Client: The target is the HIT-like protein CPn_0488/CP_0266/CPj0488/CpB0508 from Chlamydiaceae.

Target sequence: MTVFKQIIDGLIDCEKVFENENFIAIKDRFPQAPVHLLIIPKKPIPRFQDIPGDEMILMAEAGKIVQELAAEFGIADGYRVVINNGAEGGQAVFHLHIHLLGGRPLGAIA

Starting minibinder: SKEKRELIYEAIKDNYEEVVREYDKSIEEIKKTGDKKRYKEFKKFAKDKKKAAKFALDVYKEHGILPVNFN

Predicted complex (target, then binder):
Amino acid sequence: MTVFKQIIDGLIDCEKVFENENFIAIKDRFPQAPVHLLIIPKKPIPRFQDIPGDEMILMAEAGKIVQELAAEFGIADGYRVVINNGAEGGQAVFHLHIHLLGGRPLGAIA
Amino acid sequence: SKEKRELIYEAIKDNYEEVVREYDKSIEEIKKTGDKKRYKEFKKFAKDKKKAAKFALDVYKEHGILPVNFN
Repeated sequence: MTVFKQIIDGLIDCEKVFENENFIAIKDRFPQAPVHLLIIPKKPIPRFQDIPGDEMILMAEAGKIVQELAAEFGIADGYRVVINNGAEGGQAVFHLHIHLLGGRPLGAIA
Repeated sequence: SKEKRELIYEAIKDNYEEVVREYDKSIEEIKKTGDKKRYKEFKKFAKDKKKAAKFALDVYKEHGILPVNFN
């Protein structure tokens, strides 16, 4: 059971900006940029590396959601998409989630 | 409510335990590479990450404040 599961189930309040059958998107509670969204598959896949090959279509759906939210939040002309995979990638919640960051010049990748 | 708070606590506790498990697994995998600099750097990074996850659990238990950065 993950904190994202509790958000999906409505137990933890968060600022939802998108929801469909397969995804929820929320504002990060501690944004690192003026626009900082998390796009989260409802399916509890631990890491990006753990996506089964026959479910990779989820990433195409996520990409569409990113584009729609980027347009909605006025950042379509400049944003960064980040997936932290695994411990050395800095992942802190082992439920796949995609960061969408924008609204200012973004610094070095690492 | 008390029931809601207990469910959220259990989720934060499970996250802490998963961080410990995943970071300890990565410590062992990096050790197997023989890359001593990478191993030393990662052990320090992992210690900080485990500490942050534990702090989040302790803060929630003590104060009921949802800890902060899940990223």

Consultant: Every structure and every effect on binding here comes from computation rather than experiment.

Client: What do the binder mutations F42Y and V68A do?

Consultant: Predicted binding is greatly reduced. In helix 2, Tyr42 lies against the target's Ala87 and Glu88 just as phenylalanine does, and Ala68, in the terminal loop, settles against target Phe30, which valine only grazes. These contacts leave the drop unexplained.

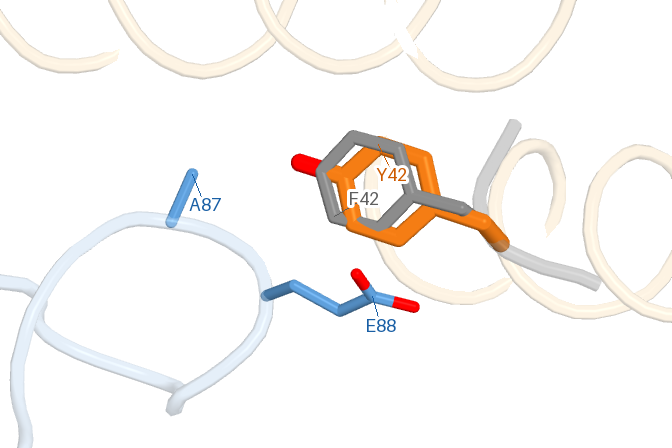
F42Y beside target Ala87 and Glu88, with the old side chain gray, the new one orange and target residues blue. Throughout, dashed lines are the polar contacts of just the one model drawn; the text counts only contacts that most of the models share.

Client: And E10Y with E18L, in helix 1?

Consultant: The design ranks worse. Position 10 has no lasting target contact either way. Leu18 keeps glutamate's contact with target Phe94, and binder Val19 joins it, so no lost contact accounts for this.

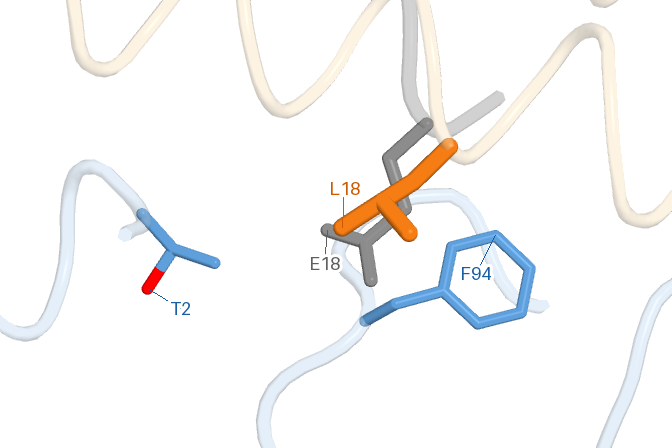
E18L with target Thr2 and Phe94.

Client: What about I30H in helix 1, with F42R?

Consultant: It is less likely to bind, by the model. His30 rests against target Glu88, while Arg42 forms a salt bridge to it and leaves target Ala87. Binder Arg38 loses its own bridge to Glu88, so the new arginine may merely displace an existing charge pair while sacrificing aromatic packing.

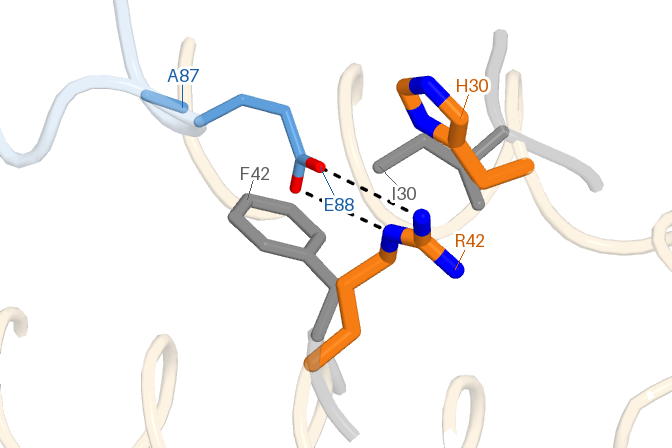
F42R and I30H near target Ala87 and Glu88.

Client: How do V19D, in helix 1, and V68Y fare?

Consultant: The pair is predicted to bind far more weakly. Asp19, like valine, only skims target Ala92 and Phe94, and Tyr68 reaches target Val3. Binder Tyr23 loses its hydrogen bonds to the backbone of target Ala87 and Gln91. A charge in nonpolar surroundings might unsettle that region, though either mutation could be responsible.

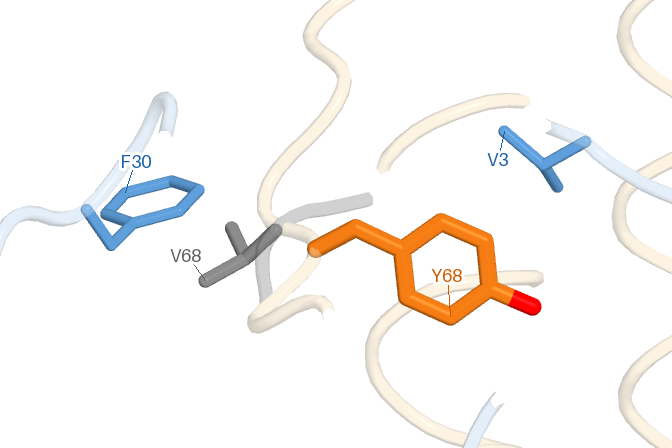
V68Y with target Val3 and Phe30.

Client: Suppose helix 1 takes I8V and E18I.

Consultant: Predicted binding is essentially unchanged, so the starting design remains the incumbent. The smaller Val8 still covers target Leu11 and Ile12, and Ile18 still meets target Phe94. Binder Asn15 adds a hydrogen bond to Phe94's backbone, without evident benefit.

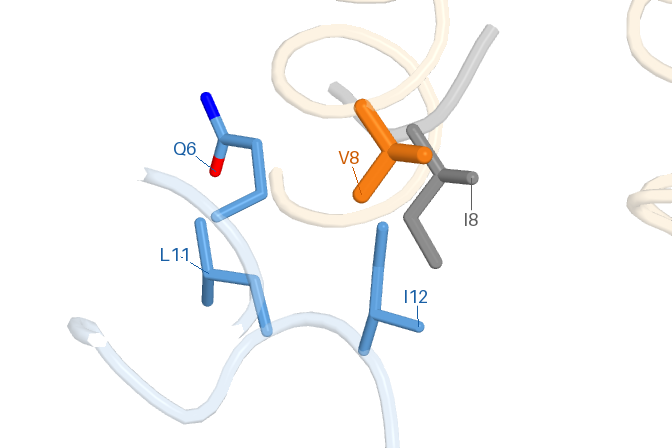
I8V near target Gln6, Leu11 and Ile12.

Client: And D14T in helix 1, with V68A?

Consultant: It ranks about the same. Either residue at 14 hardly reaches target Met1, and Ala68 again meets target Phe30. Since V68A is tolerated here, suspicion for the first round falls on Tyr42's added hydroxyl, although F42Y never appears alone.

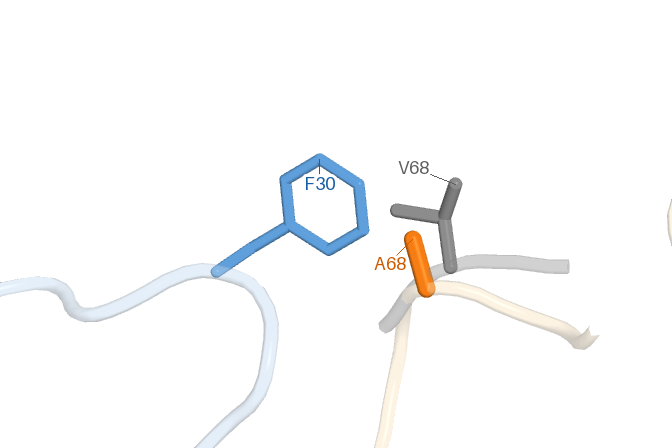
V68A beside target Phe30.

Client: What happens with L66F and N71S, in the loop?

Consultant: Predicted binding is improved, and this becomes the incumbent. Phe66 keeps leucine's contacts with target Ile12 and Arg29, extends to target Val3, and hydrogen-bonds to Arg29 through its backbone. Position 71 exchanges a backbone bond to target Asn84 for bonds to target Ala92 and His97. Binder Phe70 leaves Val3 but gains a backbone bond to target His99. The larger ring and smaller end residue may together seat the loop better.

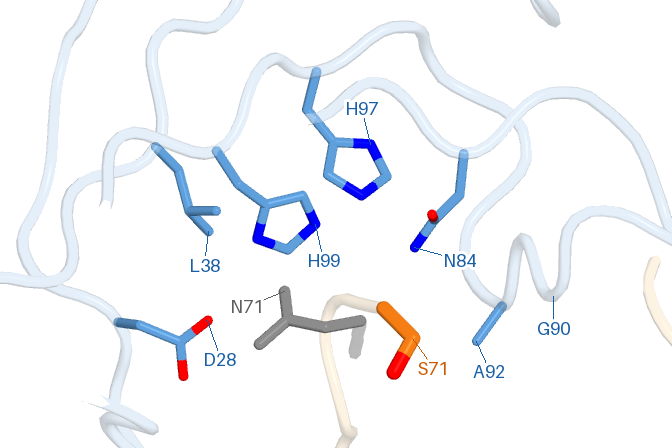
N71S among target Asp28, Leu38, Asn84, Gly90, Ala92, His97 and His99.

Client: What do L7I in helix 1 and P67E in the loop do?

Consultant: The design is predicted to bind more tightly, so the incumbent now carries all four mutations. Binder Ile7 touches target Leu11 as leucine does, and Glu67, like proline, only brushes target Phe30. Removing proline might relax the loop, but the contacts reveal no clear cause.

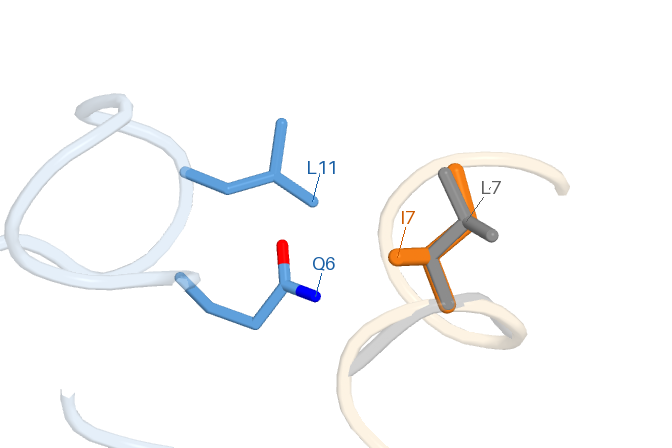
L7I with target Gln6 and Leu11.

Client: How about F66E and F70N?

Consultant: That ranks far worse. Glu66 has no steady hold on the target. In the incumbent, Phe70 nestles against target Phe4, Ile7 and Leu38, with backbone bonds to target His97 and His99; Asn70 keeps only glancing contacts. Binder Ser71 also loses its bond to target Ala92. Polar side chains seem unable to anchor the loop on these largely hydrophobic surfaces.

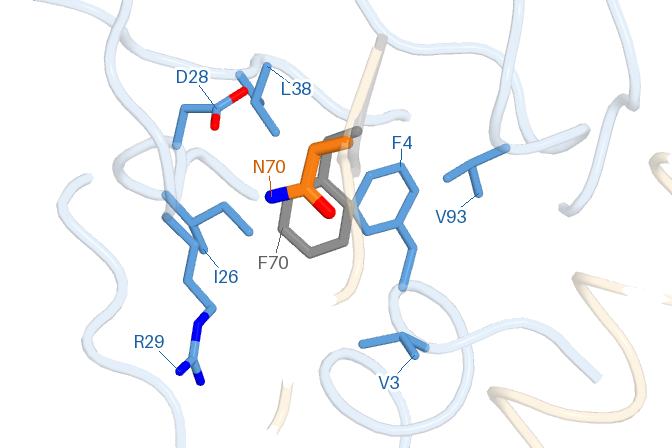
F70N among target Val3, Phe4, Ile26, Asp28, Arg29, Leu38 and Val93.

Client: And I12M in helix 1, with F66L?

Consultant: Predicted binding is reduced. Binder Met12, like isoleucine, scarcely touches target Val3. Leu66 holds target Ile12 and Arg29 but falls short of Val3, which binder Phe70 picks up. This fits a preference for the larger ring at 66.

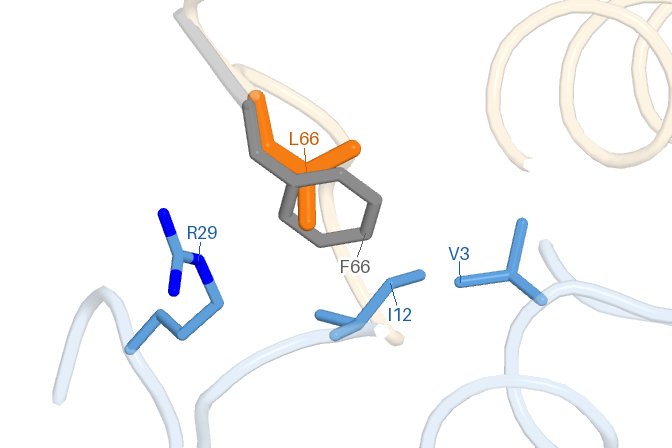
F66L with target Val3, Ile12 and Arg29.

Client: What of I8M with F66H?

Consultant: By the model, it is less likely to bind. Met8 loses target Leu11. His66 retains target Arg29 but loses target Val3 and Ile12, so a polar ring appears a poor substitute. A new salt bridge from binder Lys4 to target Asp13 does not compensate.

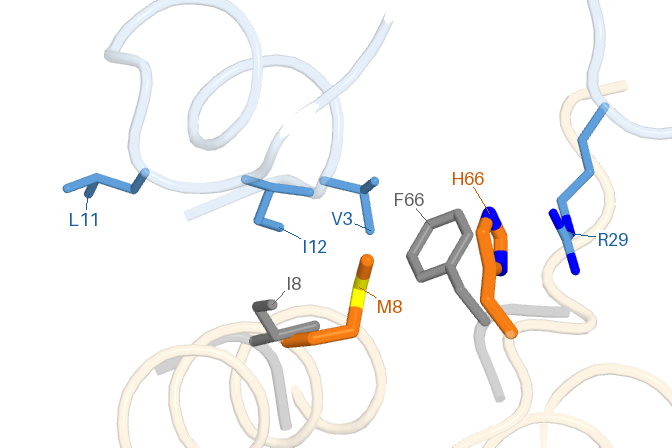
F66H and I8M near target Val3, Leu11, Ile12 and Arg29.

Client: And R38L, in helix 2, with F66L?

Consultant: This ranks worse than the incumbent. Binder Leu38 cannot form arginine's salt bridge to target Glu88 and falls out of contact, while Leu66 keeps only target Arg29. Both losses plausibly contribute.

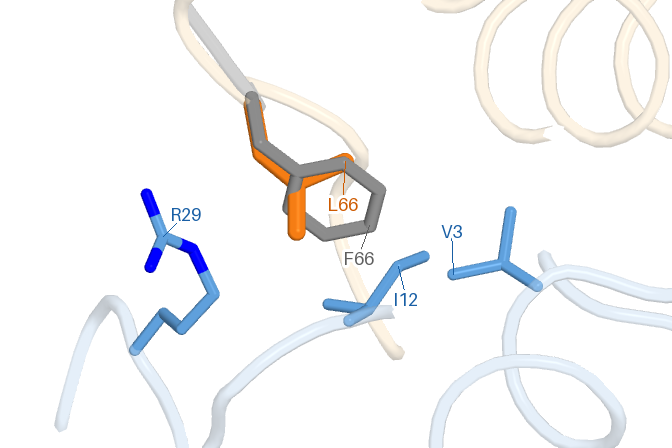
F66L beside target Val3, Ile12 and Arg29.

Client: What follows from N15Q, in helix 1, and S71F?

Consultant: The design is predicted to bind more weakly. Gln15 trades asparagine's hydrogen bond to the backbone of target Ala92 for one to target Val3, and touches target Thr2 and Val93. Phe71 lies against target Phe30 and Gln32, without serine's backbone bonds to Ala92 and target His97. Its bulk may pull the chain end out of place.

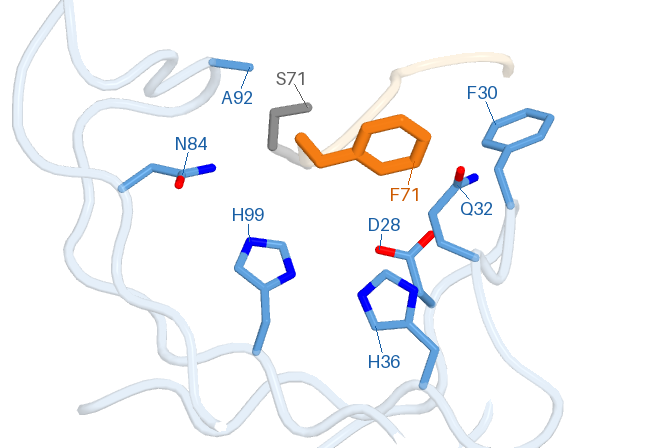
S71F among target Asp28, Phe30, Gln32, His36, Asn84, Ala92 and His99.

Client: How does R38M with V68Y compare?

Consultant: Predicted binding is reduced. Uncharged Met38 loses the bridge to target Glu88. Position 68 moves from target Val3 to target Ala92 and Val93, with tyrosine hydrogen-bonding to Ala92's backbone. Binder Asn15 loses its bond there, and both loop phenylalanines shed some packing, suggesting that tyrosine crowds its neighbours.

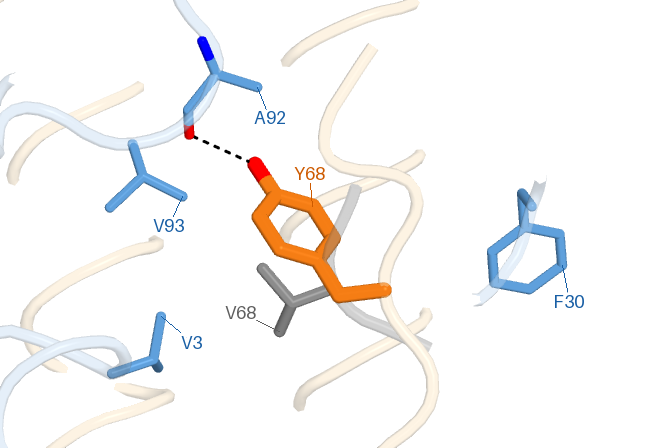
V68Y with target Val3, Phe30, Ala92 and Val93.

Client: And N15V with E18V?

Consultant: They rank worse. Val18 preserves the contact with target Phe94. Val15 touches target Val3, but its side chain cannot hydrogen-bond to target Ala92, which seems the likelier cost.

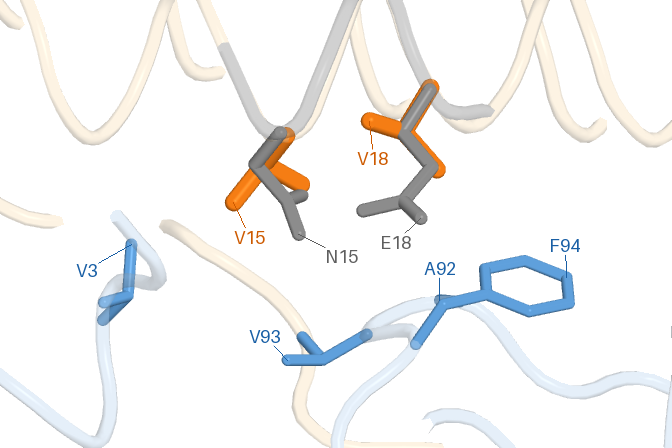
N15V and E18V near target Val3, Ala92, Val93 and Phe94.

Client: What about I8Y and E67W?

Consultant: Predicted binding hardly changes, and the incumbent stays. Tyr8 gives up target Leu11, keeps target Ile12 and hydrogen-bonds to the backbone of target Asp13. Trp67 leans on target Phe30, while binder Phe70 shifts from target Ile7 to Val3. Gains and losses may cancel.

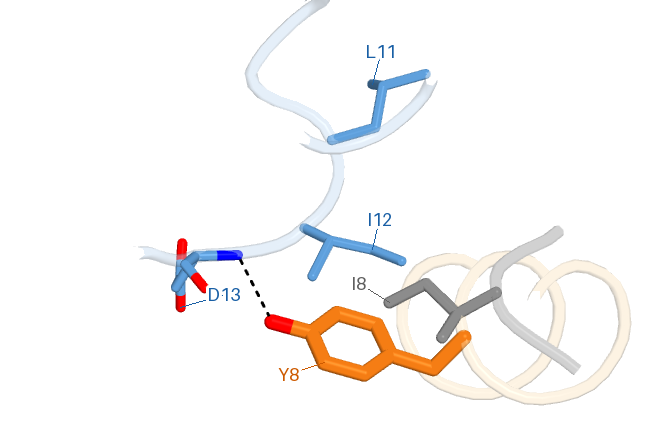
I8Y with target Leu11, Ile12 and Asp13.

Client: And I8F with S71Q?

Consultant: The model makes it less likely to bind. Phe8 maintains the contacts with target Leu11 and Ile12. Gln71's backbone bonds to target Asn84 and His97 but no longer to target Ala92, again suggesting that a small residue positions the chain end better.

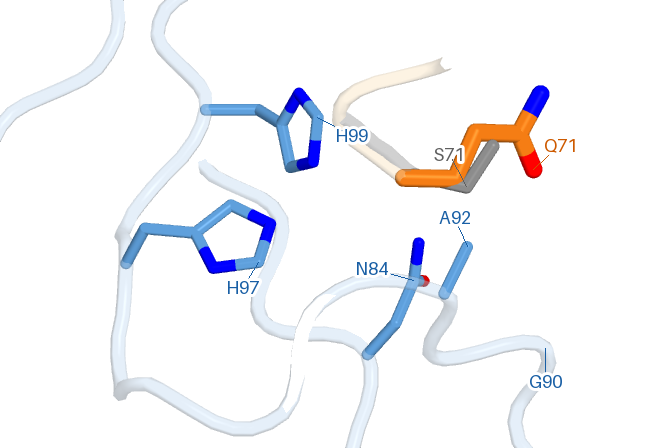
S71Q among target Asn84, Gly90, Ala92, His97 and His99.

Client: Which design is best overall?

Consultant: The round eight incumbent, with L7I, L66F, P67E and N71S. It ranks far better than the start, and its interface is confidently predicted.

Final sequence: SKEKREIIYEAIKDNYEEVVREYDKSIEEIKKTGDKKRYKEFKKFAKDKKKAAKFALDVYKEHGIFEVNFS

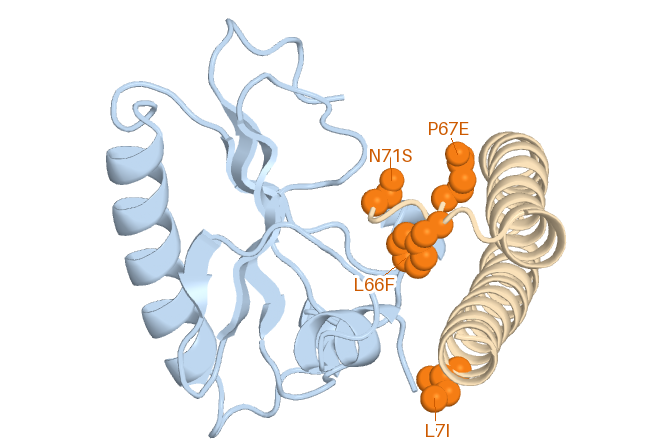
The final complex, with the target pale blue, the binder pale orange and side chains that differ from the start as orange spheres.

Client: What does this target want from a binder?

Consultant: With mutations always paired, individual preferences are inferences. In the loop, the predictions favor phenylalanine at 66 against target Val3, Ile12 and Arg29, and at 70 against target Phe4, Ile7 and Leu38. They also favor a small serine at 71, whose backbone bonds to target Ala92 and His97.

On the helices, they favor Asn15 and Tyr23 hydrogen-bonding to the target's backbone, Arg38 pairing with target Glu88, and Phe42 covering target Ala87 and Glu88. Hydrophobic residues at 7 and 8 suit the patch around target Leu11, with some latitude at 8, as at 18 and 67.

The predictions argue against polar replacements for the loop phenylalanines, larger residues at 71 and uncharged ones at 38. More tentatively, they disfavor aspartate at 19, tyrosine at 68, and tyrosine or arginine at 42.